What does this binder want from a bacterial protein's surface?

Look first at the surface the binder covers. It is a mixed patch on a bacterial YCII-related domain-containing protein: a greasy loop, parts of two helices carrying charged side chains, and a strand edge with an exposed aromatic ring. The binder is a small helical protein of 81 residues. Every structure and outcome here is computed by a prediction model; none has been tested at the bench.

The target sequence: MYVAIFFQDLPGTAARRQAVVSEHRKYMEARSSQVLAAGATFTDDGKAVKGGSYVISVASMEEARAFVDNDPFTKAGLRAFVTIQPWIKAVFDGQFNIPTDDSPLYASSVA

The starting binder, our first parent sequence: MSDDESEAELFDALAALSDEQRRALWDAMEEWFDSGGDPATDEEGDRAARDEFRGRFPEDEARELLRLYQRMRAVIAAANR

Structure prediction before any mutation:
Amino acid sequence: MYVAIFFQDLPGTAARRQAVVSEHRKYMEARSSQVLAAGATFTDDGKAVKGGSYVISVASMEEARAFVDNDPFTKAGLRAFVTIQPWIKAVFDGQFNIPTDDSPLYASSVA
Amino acid sequence: MSDDESEAELFDALAALSDEQRRALWDAMEEWFDSGGDPATDEEGDRAARDEFRGRFPEDEARELLRLYQRMRAVIAAANR
Repeated sequence: MYVAIFFQDLPGTAARRQAVVSEHRKYMEARSSQVLAAGATFTDDGKAVKGGSYVISVASMEEARAFVDNDPFTKAGLRAFVTIQPWIKAVFDGQFNIPTDDSPLYASSVA
Repeated sequence: MSDDESEAELFDALAALSDEQRRALWDAMEEWFDSGGDPATDEEGDRAARDEFRGRFPEDEARELLRLYQRMRAVIAAANR
């Protein structure tokens, strides 16, 4: 299953981030086969990291939480908050994966 | 310096949290972000966060989580200038 991870970081993270960035990079490299996308967001002036997002492939939501919890950036206390939600790959890398109007993306819950 | 708690001390405290404590703190912070961070609601936010933390953790841990929640709001609010 795919899981989308969104986070906001605390301001003033540059020094703490730099101190653990090598560990974070190794963490992400070792798990790159399960990472569909990963990116950081910045302030409008581009000078500071504001947060970011990942899309990962995991067997369960519990695995997604472990992925977040074991990240050296999480352990360093950078995250103001993190949200973790199931994700459907609708369009990715120029591939359209929505075959009909009855896709789960457009479904209303009636239960 | 007007900063009574350095950013390094805040990050060290956040890094020392258990996974369950960190998730509880994240839930409170997400609620605050969703409210638009309006200072007029800070007292109600404090009460809600305190009640949630006391329902899940021993008193000393719940008190520390509330302190960190308030500190993180203050740091983010100051950075919005």

In the starting model, the binder's first helix sets Phe11 against target Leu10, Gly12, Thr13 and Arg16, while Asp12 forms a salt bridge with Arg16. On the second helix, Trp26 covers Val68, Thr74, Arg79, Phe81 and Val82, and Arg23 pairs with Asp69. The last helix lays Met72, Val75, Ile76 and Ala79 over the loop around Leu10 and Pro11.

Tell me whether p.Asp19Ser, p.Arg22Gln and p.Ile76Leu, made together, affect how the binder binds the target.

Prediction: they seem to; binding weakens greatly. In the parent sequence, Asp19 lies against target Asp69, a like charge, Arg22 rests on Thr74, and Ile76 touches Leu10 and Pro11. With the three mutations the model cannot place the binder reliably, so there are no new contacts to read, and the blame cannot be divided. The parent stays.

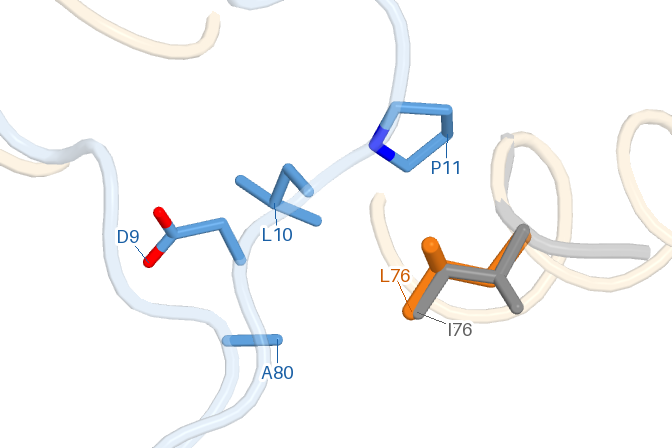
p.Ile76Leu laid onto the earlier pose, old side chain gray, new one orange, with target Asp9, Leu10, Pro11 and Ala80 in blue. Only one of the repeated predictions is pictured each time, with dashes for its possible hydrogen bonds; the text follows the consensus of the predictions, so the two can differ.

Would ordering p.Glu7Asp, p.Phe11Lys and p.Ile76Val together give me a better binder than I have now?

Prediction: no, a much worse binder. Phe11 loses its aromatic ring for a charged chain where it met Leu10, Gly12, Thr13 and Arg16. Lysine beside Arg16 would bring like charges together, which may contribute. But Glu7, only grazing Pro11 and Gly12, and Ile76 change too, and the predicted placement is unreliable. The parent is unchanged.

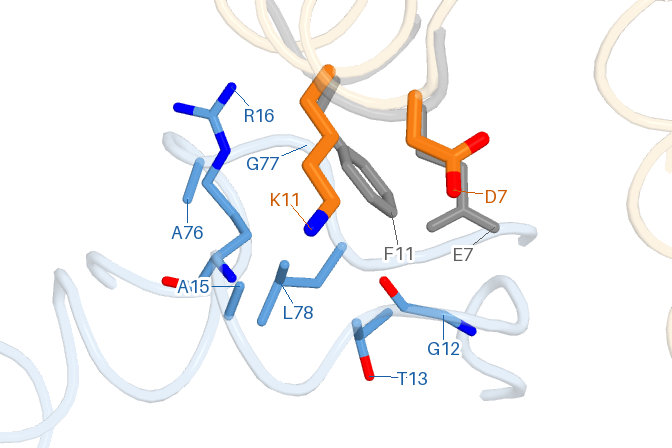
p.Phe11Lys and p.Glu7Asp laid onto the earlier pose, near target Gly12, Thr13, Arg16 and Gly77.

Could you please describe how the p.Glu30Asp variant fares against the target compared with the parent sequence?

Prediction: it fares worse. Glu30, on the second helix, touches target Phe81 and Thr83; Asp30 keeps Thr83 but loses Phe81. The charge is the same and the side chain shorter, so lost reach is the likely reason. Glu30 stays.

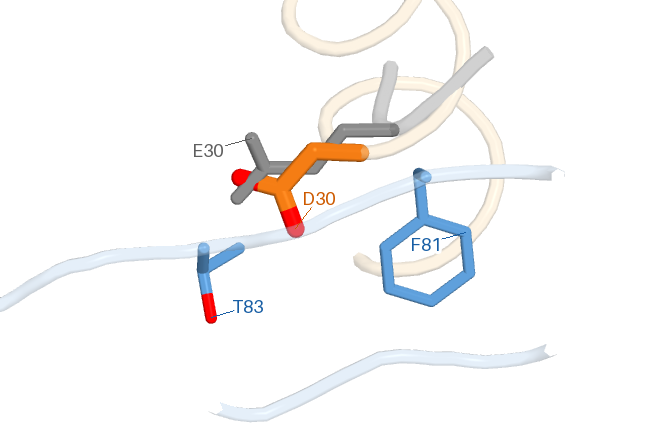
p.Glu30Asp beside target Phe81 and Thr83.

Assess whether the p.Trp26Asn variant is likely to gain or lose affinity for the target.

Prediction: likely to lose affinity, and by a large margin. Trp26 spreads over Val68, Thr74, Arg79, Phe81 and Val82, and its side chain hydrogen-bonds to the backbone of Arg79. With asparagine, the model finds no dependable placement. A small polar group probably cannot replace that broad aromatic surface. Trp26 stays.

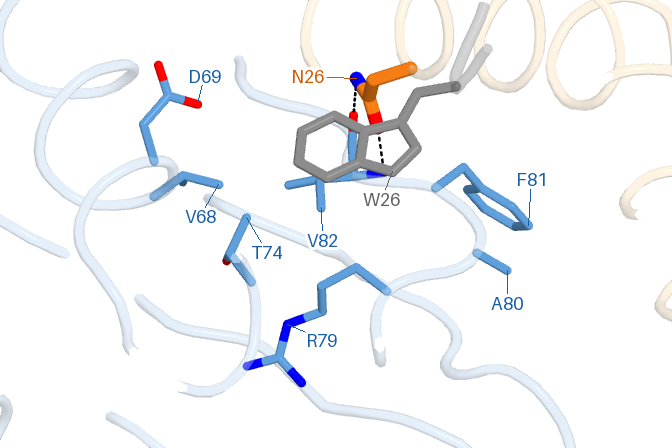
p.Trp26Asn near target Val68, Thr74, Arg79, Phe81 and Val82.

If it isn't too much trouble, could you let me know whether p.Ala15His is likely to hurt the interaction with the target?

Prediction: yes, it likely hurts it badly. Ala15, on the first helix, sits against target Ala76, small against small. Histidine leaves the model without a trustworthy pose; its extra bulk is the plausible culprit. Ala15 stays.

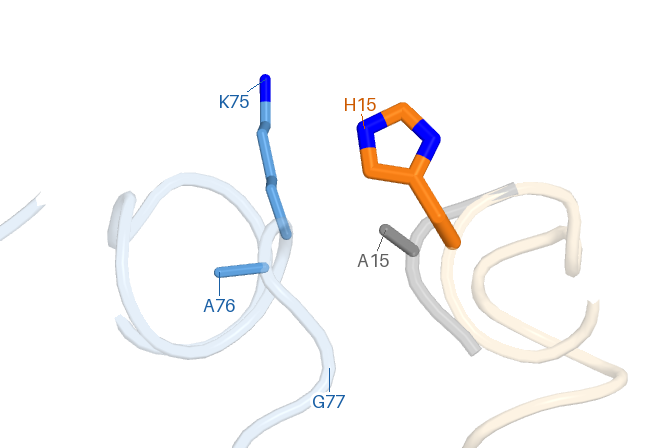
p.Ala15His near target Lys75, Ala76 and Gly77.

Tell me whether p.Phe33Arg affects how the binder binds the target.

Prediction: it seems to; binding improves greatly. Phe33 touches target Gln8 and Phe81, and Arg33 keeps only Phe81. Elsewhere, Asp19 gains a salt bridge with Lys75, Arg22 a side-chain hydrogen bond to the backbone of Thr74, and Met29 a contact with Phe81, while Trp26 loses Phe81 and Glu30 loses Thr83. The benefit may come largely through those neighbours, since Arg33 itself gains no new partner. The parent sequence now carries p.Phe33Arg.

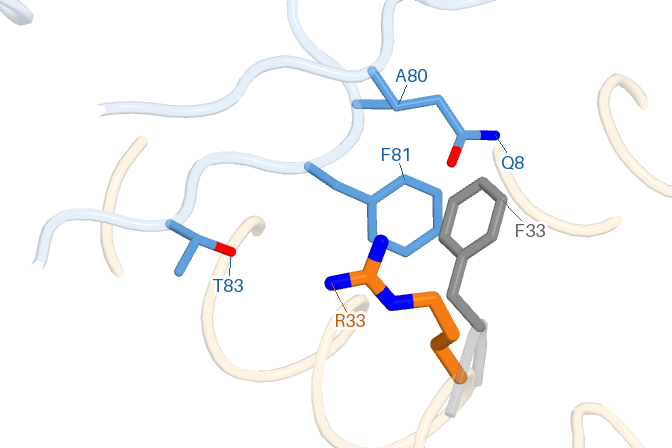
p.Phe33Arg near target Gln8, Ala80, Phe81 and Thr83.

Would ordering p.Phe11Asn, p.Asp19Glu and p.Met29Arg together give me a better binder than I have now?

Prediction: no, a much worse binder. Phe11 covers Leu10, Gly12 and Thr13, Asp19 pairs with Lys75, and Met29 touches Phe81. All three change, and the model loses confidence in how the partners meet. Two greasy side chains become polar or charged, a likely handicap, but no single mutation can be singled out. The parent holds.

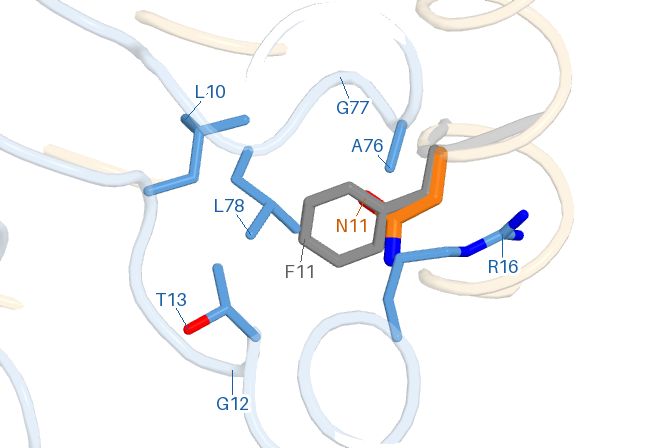
p.Phe11Asn laid onto the earlier pose, near target Leu10, Gly12, Thr13 and Arg16.

Could you please describe how the p.Ala48Arg variant fares against the target compared with the parent sequence?

Prediction: it fares about equally. Position 48, on the third helix, has no lasting contact with the target before or after. The one shift is that Phe11 also meets Arg16. A residue away from the interface probably has little say in binding. The mutation is not carried forward.

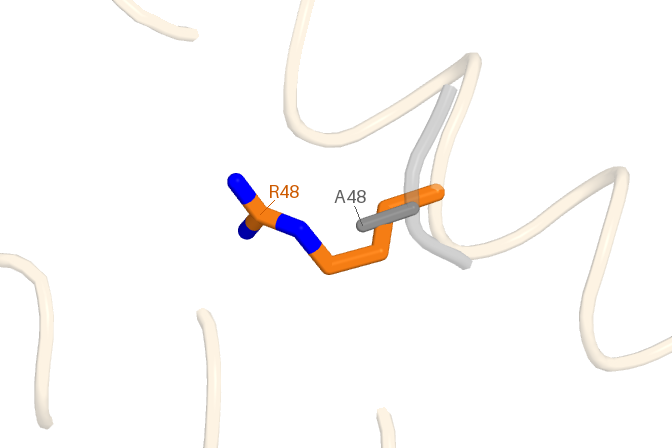
p.Ala48Arg, with no target residue close enough to be drawn.

Assess whether the p.Trp26Asn variant, now built on the parent with Arg33, is likely to gain or lose affinity for the target.

Prediction: likely to lose affinity, again by a large margin. This time there is a pose to read. Asn26 touches Val82 and hydrogen-bonds to its backbone, but Val68, Thr74 and Arg79 are all given up. One polar bond seems a poor trade for so much aromatic contact. Trp26 stays.

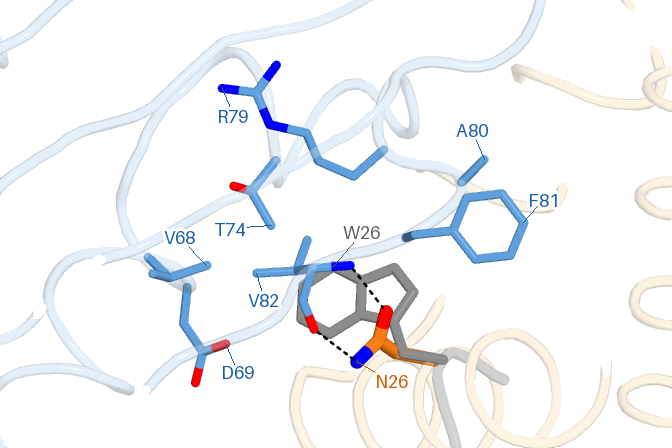
p.Trp26Asn in the Arg33 background, near target Val68, Thr74, Arg79 and Val82.

If it isn't too much trouble, could you let me know whether p.Phe11Tyr is likely to hurt the interaction with the target?

Prediction: yes, it likely hurts it badly. Yet Tyr11 keeps Leu10 and Thr13, adds Arg16 and hydrogen-bonds to the backbone of Pro11, losing only Gly12. Around it, Arg23 lets go of Arg65, Trp32 of Phe81 and Met72 of Leu10, while Leu14 gains Leu10, Trp26 gains Phe81 and Ile76 gains Gln8. These mixed changes do not explain so large a drop. Phe11 stays.

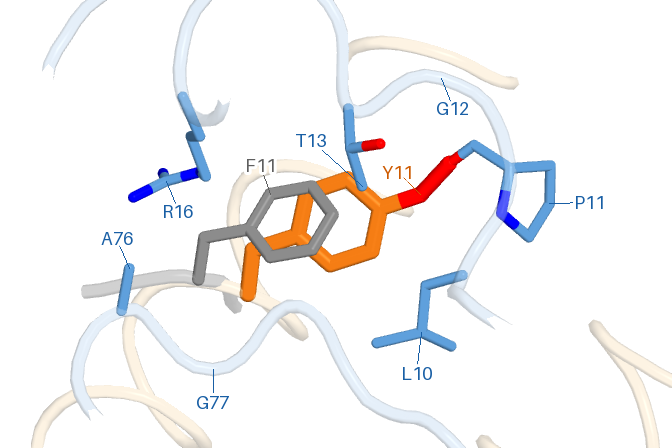
p.Phe11Tyr near target Leu10, Pro11, Gly12, Thr13 and Arg16.

Tell me whether p.Ile76Val, on its own, affects how the binder binds the target.

Prediction: it seems to; binding weakens greatly. Ile76 presses on Leu10 and Phe81, whereas Val76 only grazes Gln8, Leu10 and Ala80. Arg22 also loses its bond to the backbone of Thr74, and Trp32 its contact with Phe81, though Trp26 regains Phe81. Valine is smaller, so it probably fills this greasy spot less well. Ile76 stays.

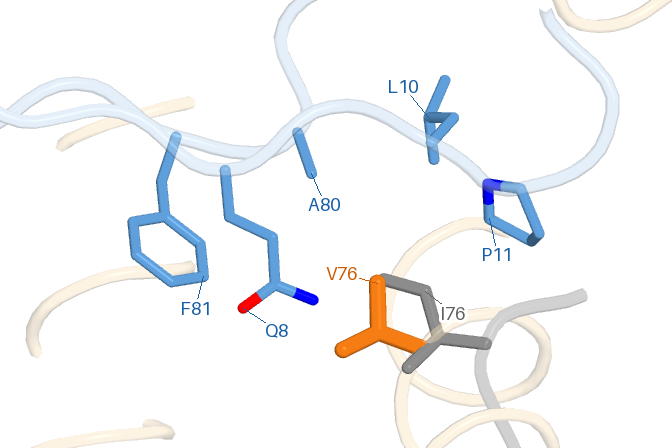
p.Ile76Val near target Gln8, Leu10, Ala80 and Phe81.

Would ordering p.Leu14Glu, p.Arg23His and p.Arg33Met together give me a better binder than I have now?

Prediction: no, a much worse binder. Leu14 lies loosely by Leu10 and Gly77, Arg23 forms a salt bridge with Asp69 despite nearby Arg65, and Arg33 rests on Phe81. The changed binder has no placement the model trusts. Weakening the pairing with Asp69 could matter, but the step cannot separate the three. The parent holds.

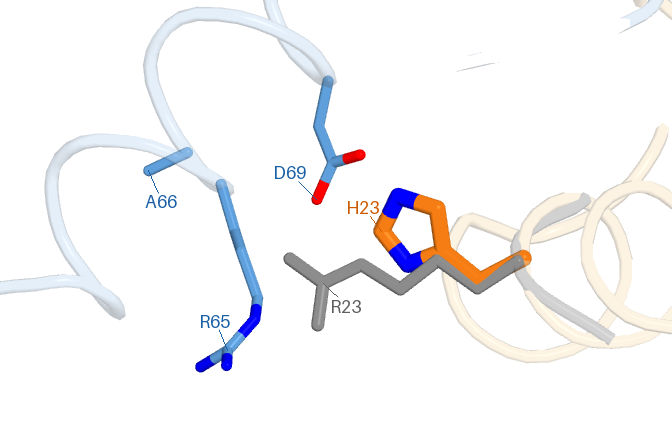
p.Arg23His laid onto the earlier pose, near target Arg65, Ala66 and Asp69.

Could you please describe how the p.Asp12Glu variant fares against the target compared with the parent sequence?

Prediction: it fares worse. Asp12 holds a salt bridge with target Arg16, and Glu12 merely brushes that residue. Phe11 picks up Arg16 but drops Gly12. The charge is kept, so the longer side chain probably fits this pairing less well. Asp12 stays.

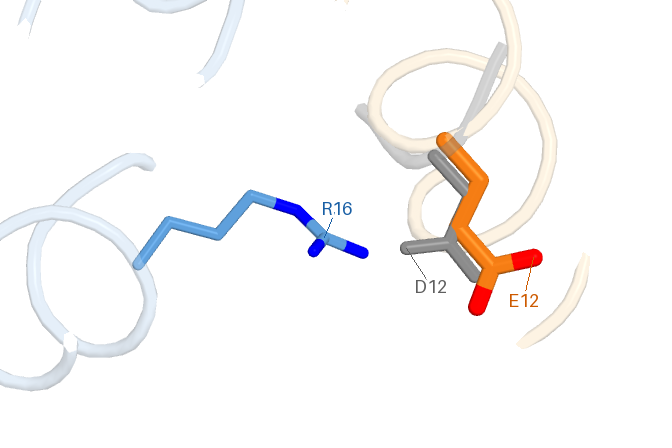
p.Asp12Glu beside target Arg16.

Assess whether the variant with p.Glu7Leu, p.Tyr69Phe and p.Val75Leu is likely to gain or lose affinity for the target.

Prediction: likely to gain affinity. Leu75 keeps Val75's contact with Pro11 and adds Leu10. Residue 7 skims Gly12 before and after, and residue 69 never makes a steady contact. Phe11 also gains Arg16, and Ile76 gains Pro11. The larger greasy side chain at 75 is a plausible contributor, but the three are not tested apart. All three join p.Phe33Arg in the parent sequence.

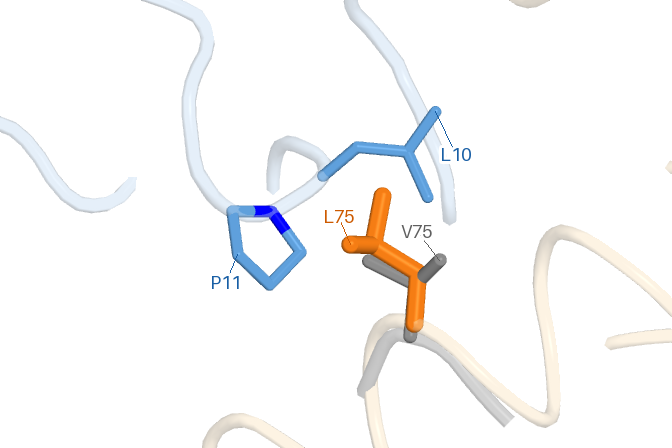
p.Val75Leu near target Leu10 and Pro11.

If it isn't too much trouble, could you let me know whether p.Trp26Asn, in this newer parent, is likely to hurt the interaction with the target?

Prediction: yes, it likely hurts it badly. Asn26 keeps just a hydrogen bond to the backbone of Val82, losing Val68, Thr74 and Arg79. Arg22 now touches Thr74 and Arg33 hydrogen-bonds to Thr83, but Ala8's backbone bond to Arg16 and Met72's contact with Ala80 disappear. The lost aromatic surface is again the likely reason. Trp26 stays.

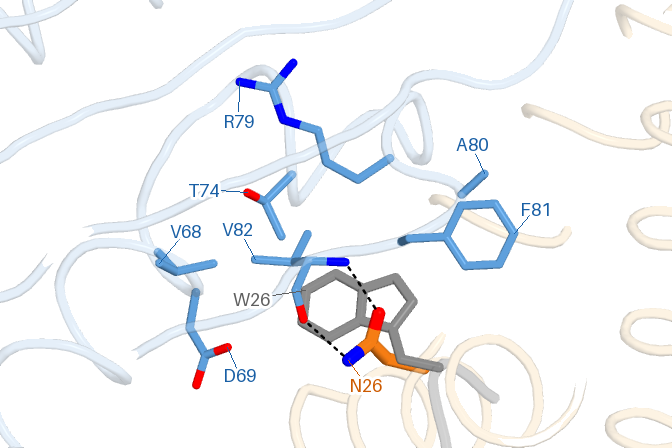
p.Trp26Asn in the newer parent, near target Val68, Thr74, Arg79 and Val82.

Tell me whether p.Phe11Leu, p.Asp19Pro and p.Trp26Asn, made together, affect how the binder binds the target.

Prediction: they seem to; binding weakens greatly. Leu11 keeps Thr13 and Arg16 but gives up Leu10, Gly12, Gly77 and Leu78. Pro19 loses the salt bridge with Lys75, and Asn26 keeps only its bond to the backbone of Val82. Bonds from Ala8 to Arg16 and from Arg22 to Thr74 vanish too, as does Ile76's contact with Pro11. Since p.Trp26Asn alone does comparable harm, it may suffice; the others' shares stay unknown. The parent holds.

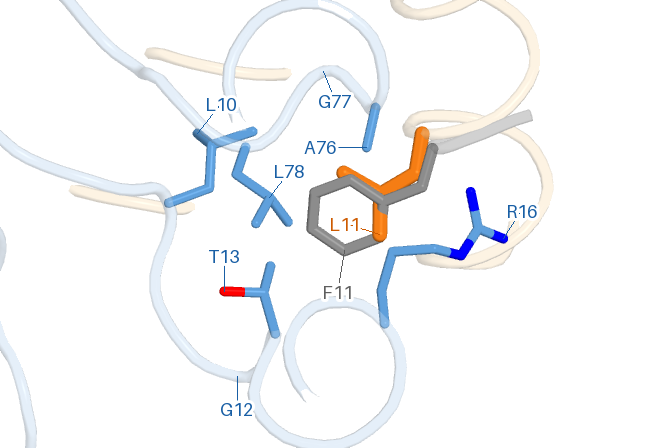
p.Phe11Leu near target Leu10, Gly12, Thr13, Arg16, Gly77 and Leu78.

Would ordering p.Arg33Glu give me a better binder than I have now?

Prediction: no, a much worse binder. Arg33 rests on Phe81; with glutamate there, the model no longer commits to a pose. The mutation reverses the charge, which is the probable cause, although no charged partner for Arg33 appears in the contacts. Arg33 stays.

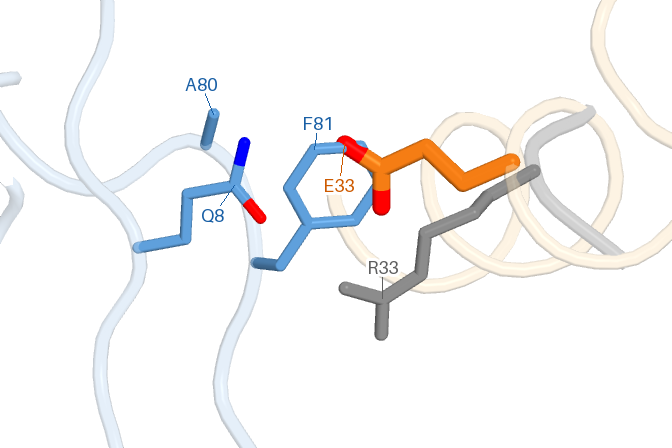
p.Arg33Glu laid onto the earlier pose, near target Gln8, Ala80 and Phe81.

Could you please describe how the variant with p.Phe11Leu, p.Glu30Leu and p.Asp42Gln fares against the target compared with the parent sequence?

Prediction: it fares about equally. Leu11 again keeps only Thr13 and Arg16, while Leu30 settles on Phe81 and Thr83, where Glu30 merely skims Phe81. Residue 42 makes no steady contact either way. Leu7 gains Thr13 and Trp26 gains Phe81, but Arg22 loses its bond to Thr74, and Trp32 and Ile76 lose Phe81. Gains and losses may cancel. The parent is kept.

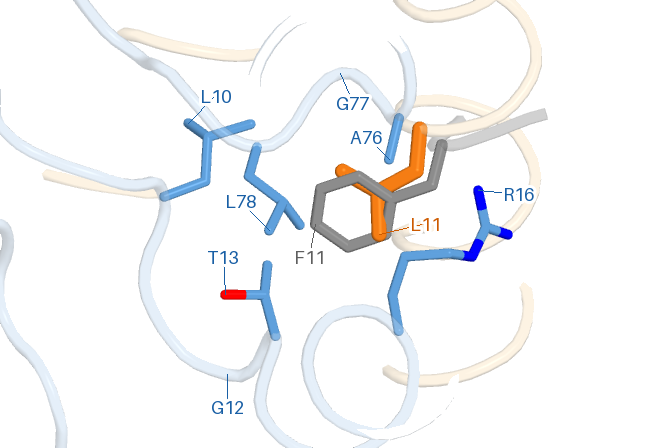
p.Phe11Leu near target Leu10, Gly12, Thr13, Arg16, Gly77 and Leu78.

The best design is therefore the parent with p.Phe33Arg, p.Glu7Leu, p.Tyr69Phe and p.Val75Leu, predicted to be far better than the start: MSDDESLAELFDALAALSDEQRRALWDAMEEWRDSGGDPATDEEGDRAARDEFRGRFPEDEARELLRLFQRMRALIAAANR

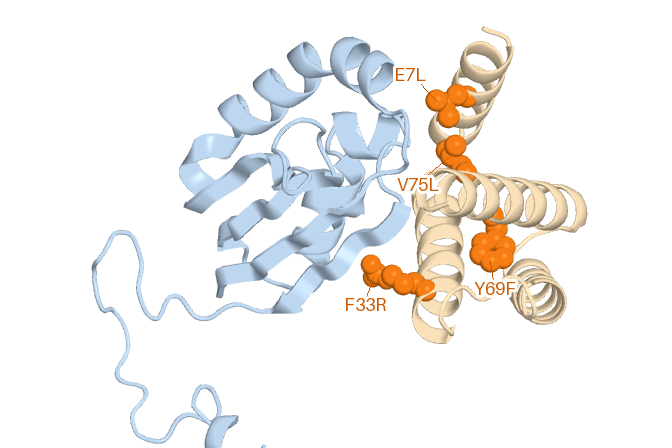
The whole final complex, target pale blue and binder pale orange, with side chains that differ from the start as orange spheres.

So what does this target want from a binder? The predictions favor a broad aromatic at 26, over Val68, Thr74, Arg79 and Val82; asparagine there fails in every background tried. They favor isoleucine at 76, against Leu10, Pro11 and Phe81: valine alone is much worse, and leucine appears only in a failed group. Leucine at 75 looks promising by the same loop, though it arrives with two other mutations.

Position 15 wants something small beside Ala76, and histidine should be avoided. Position 12 wants aspartate for Arg16, as even glutamate is worse. Position 33, by Phe81, favors arginine over phenylalanine and strongly disfavors glutamate. At 30, a side chain that reaches Phe81 seems useful: aspartate falls short, while leucine is tolerated within a group.

Position 11 favors phenylalanine over tyrosine, and leucine is tolerated in one group, so greasy is the safer choice. Keep the charges at 19 and 23, which pair with Lys75 and Asp69, though their replacements are tested only in groups.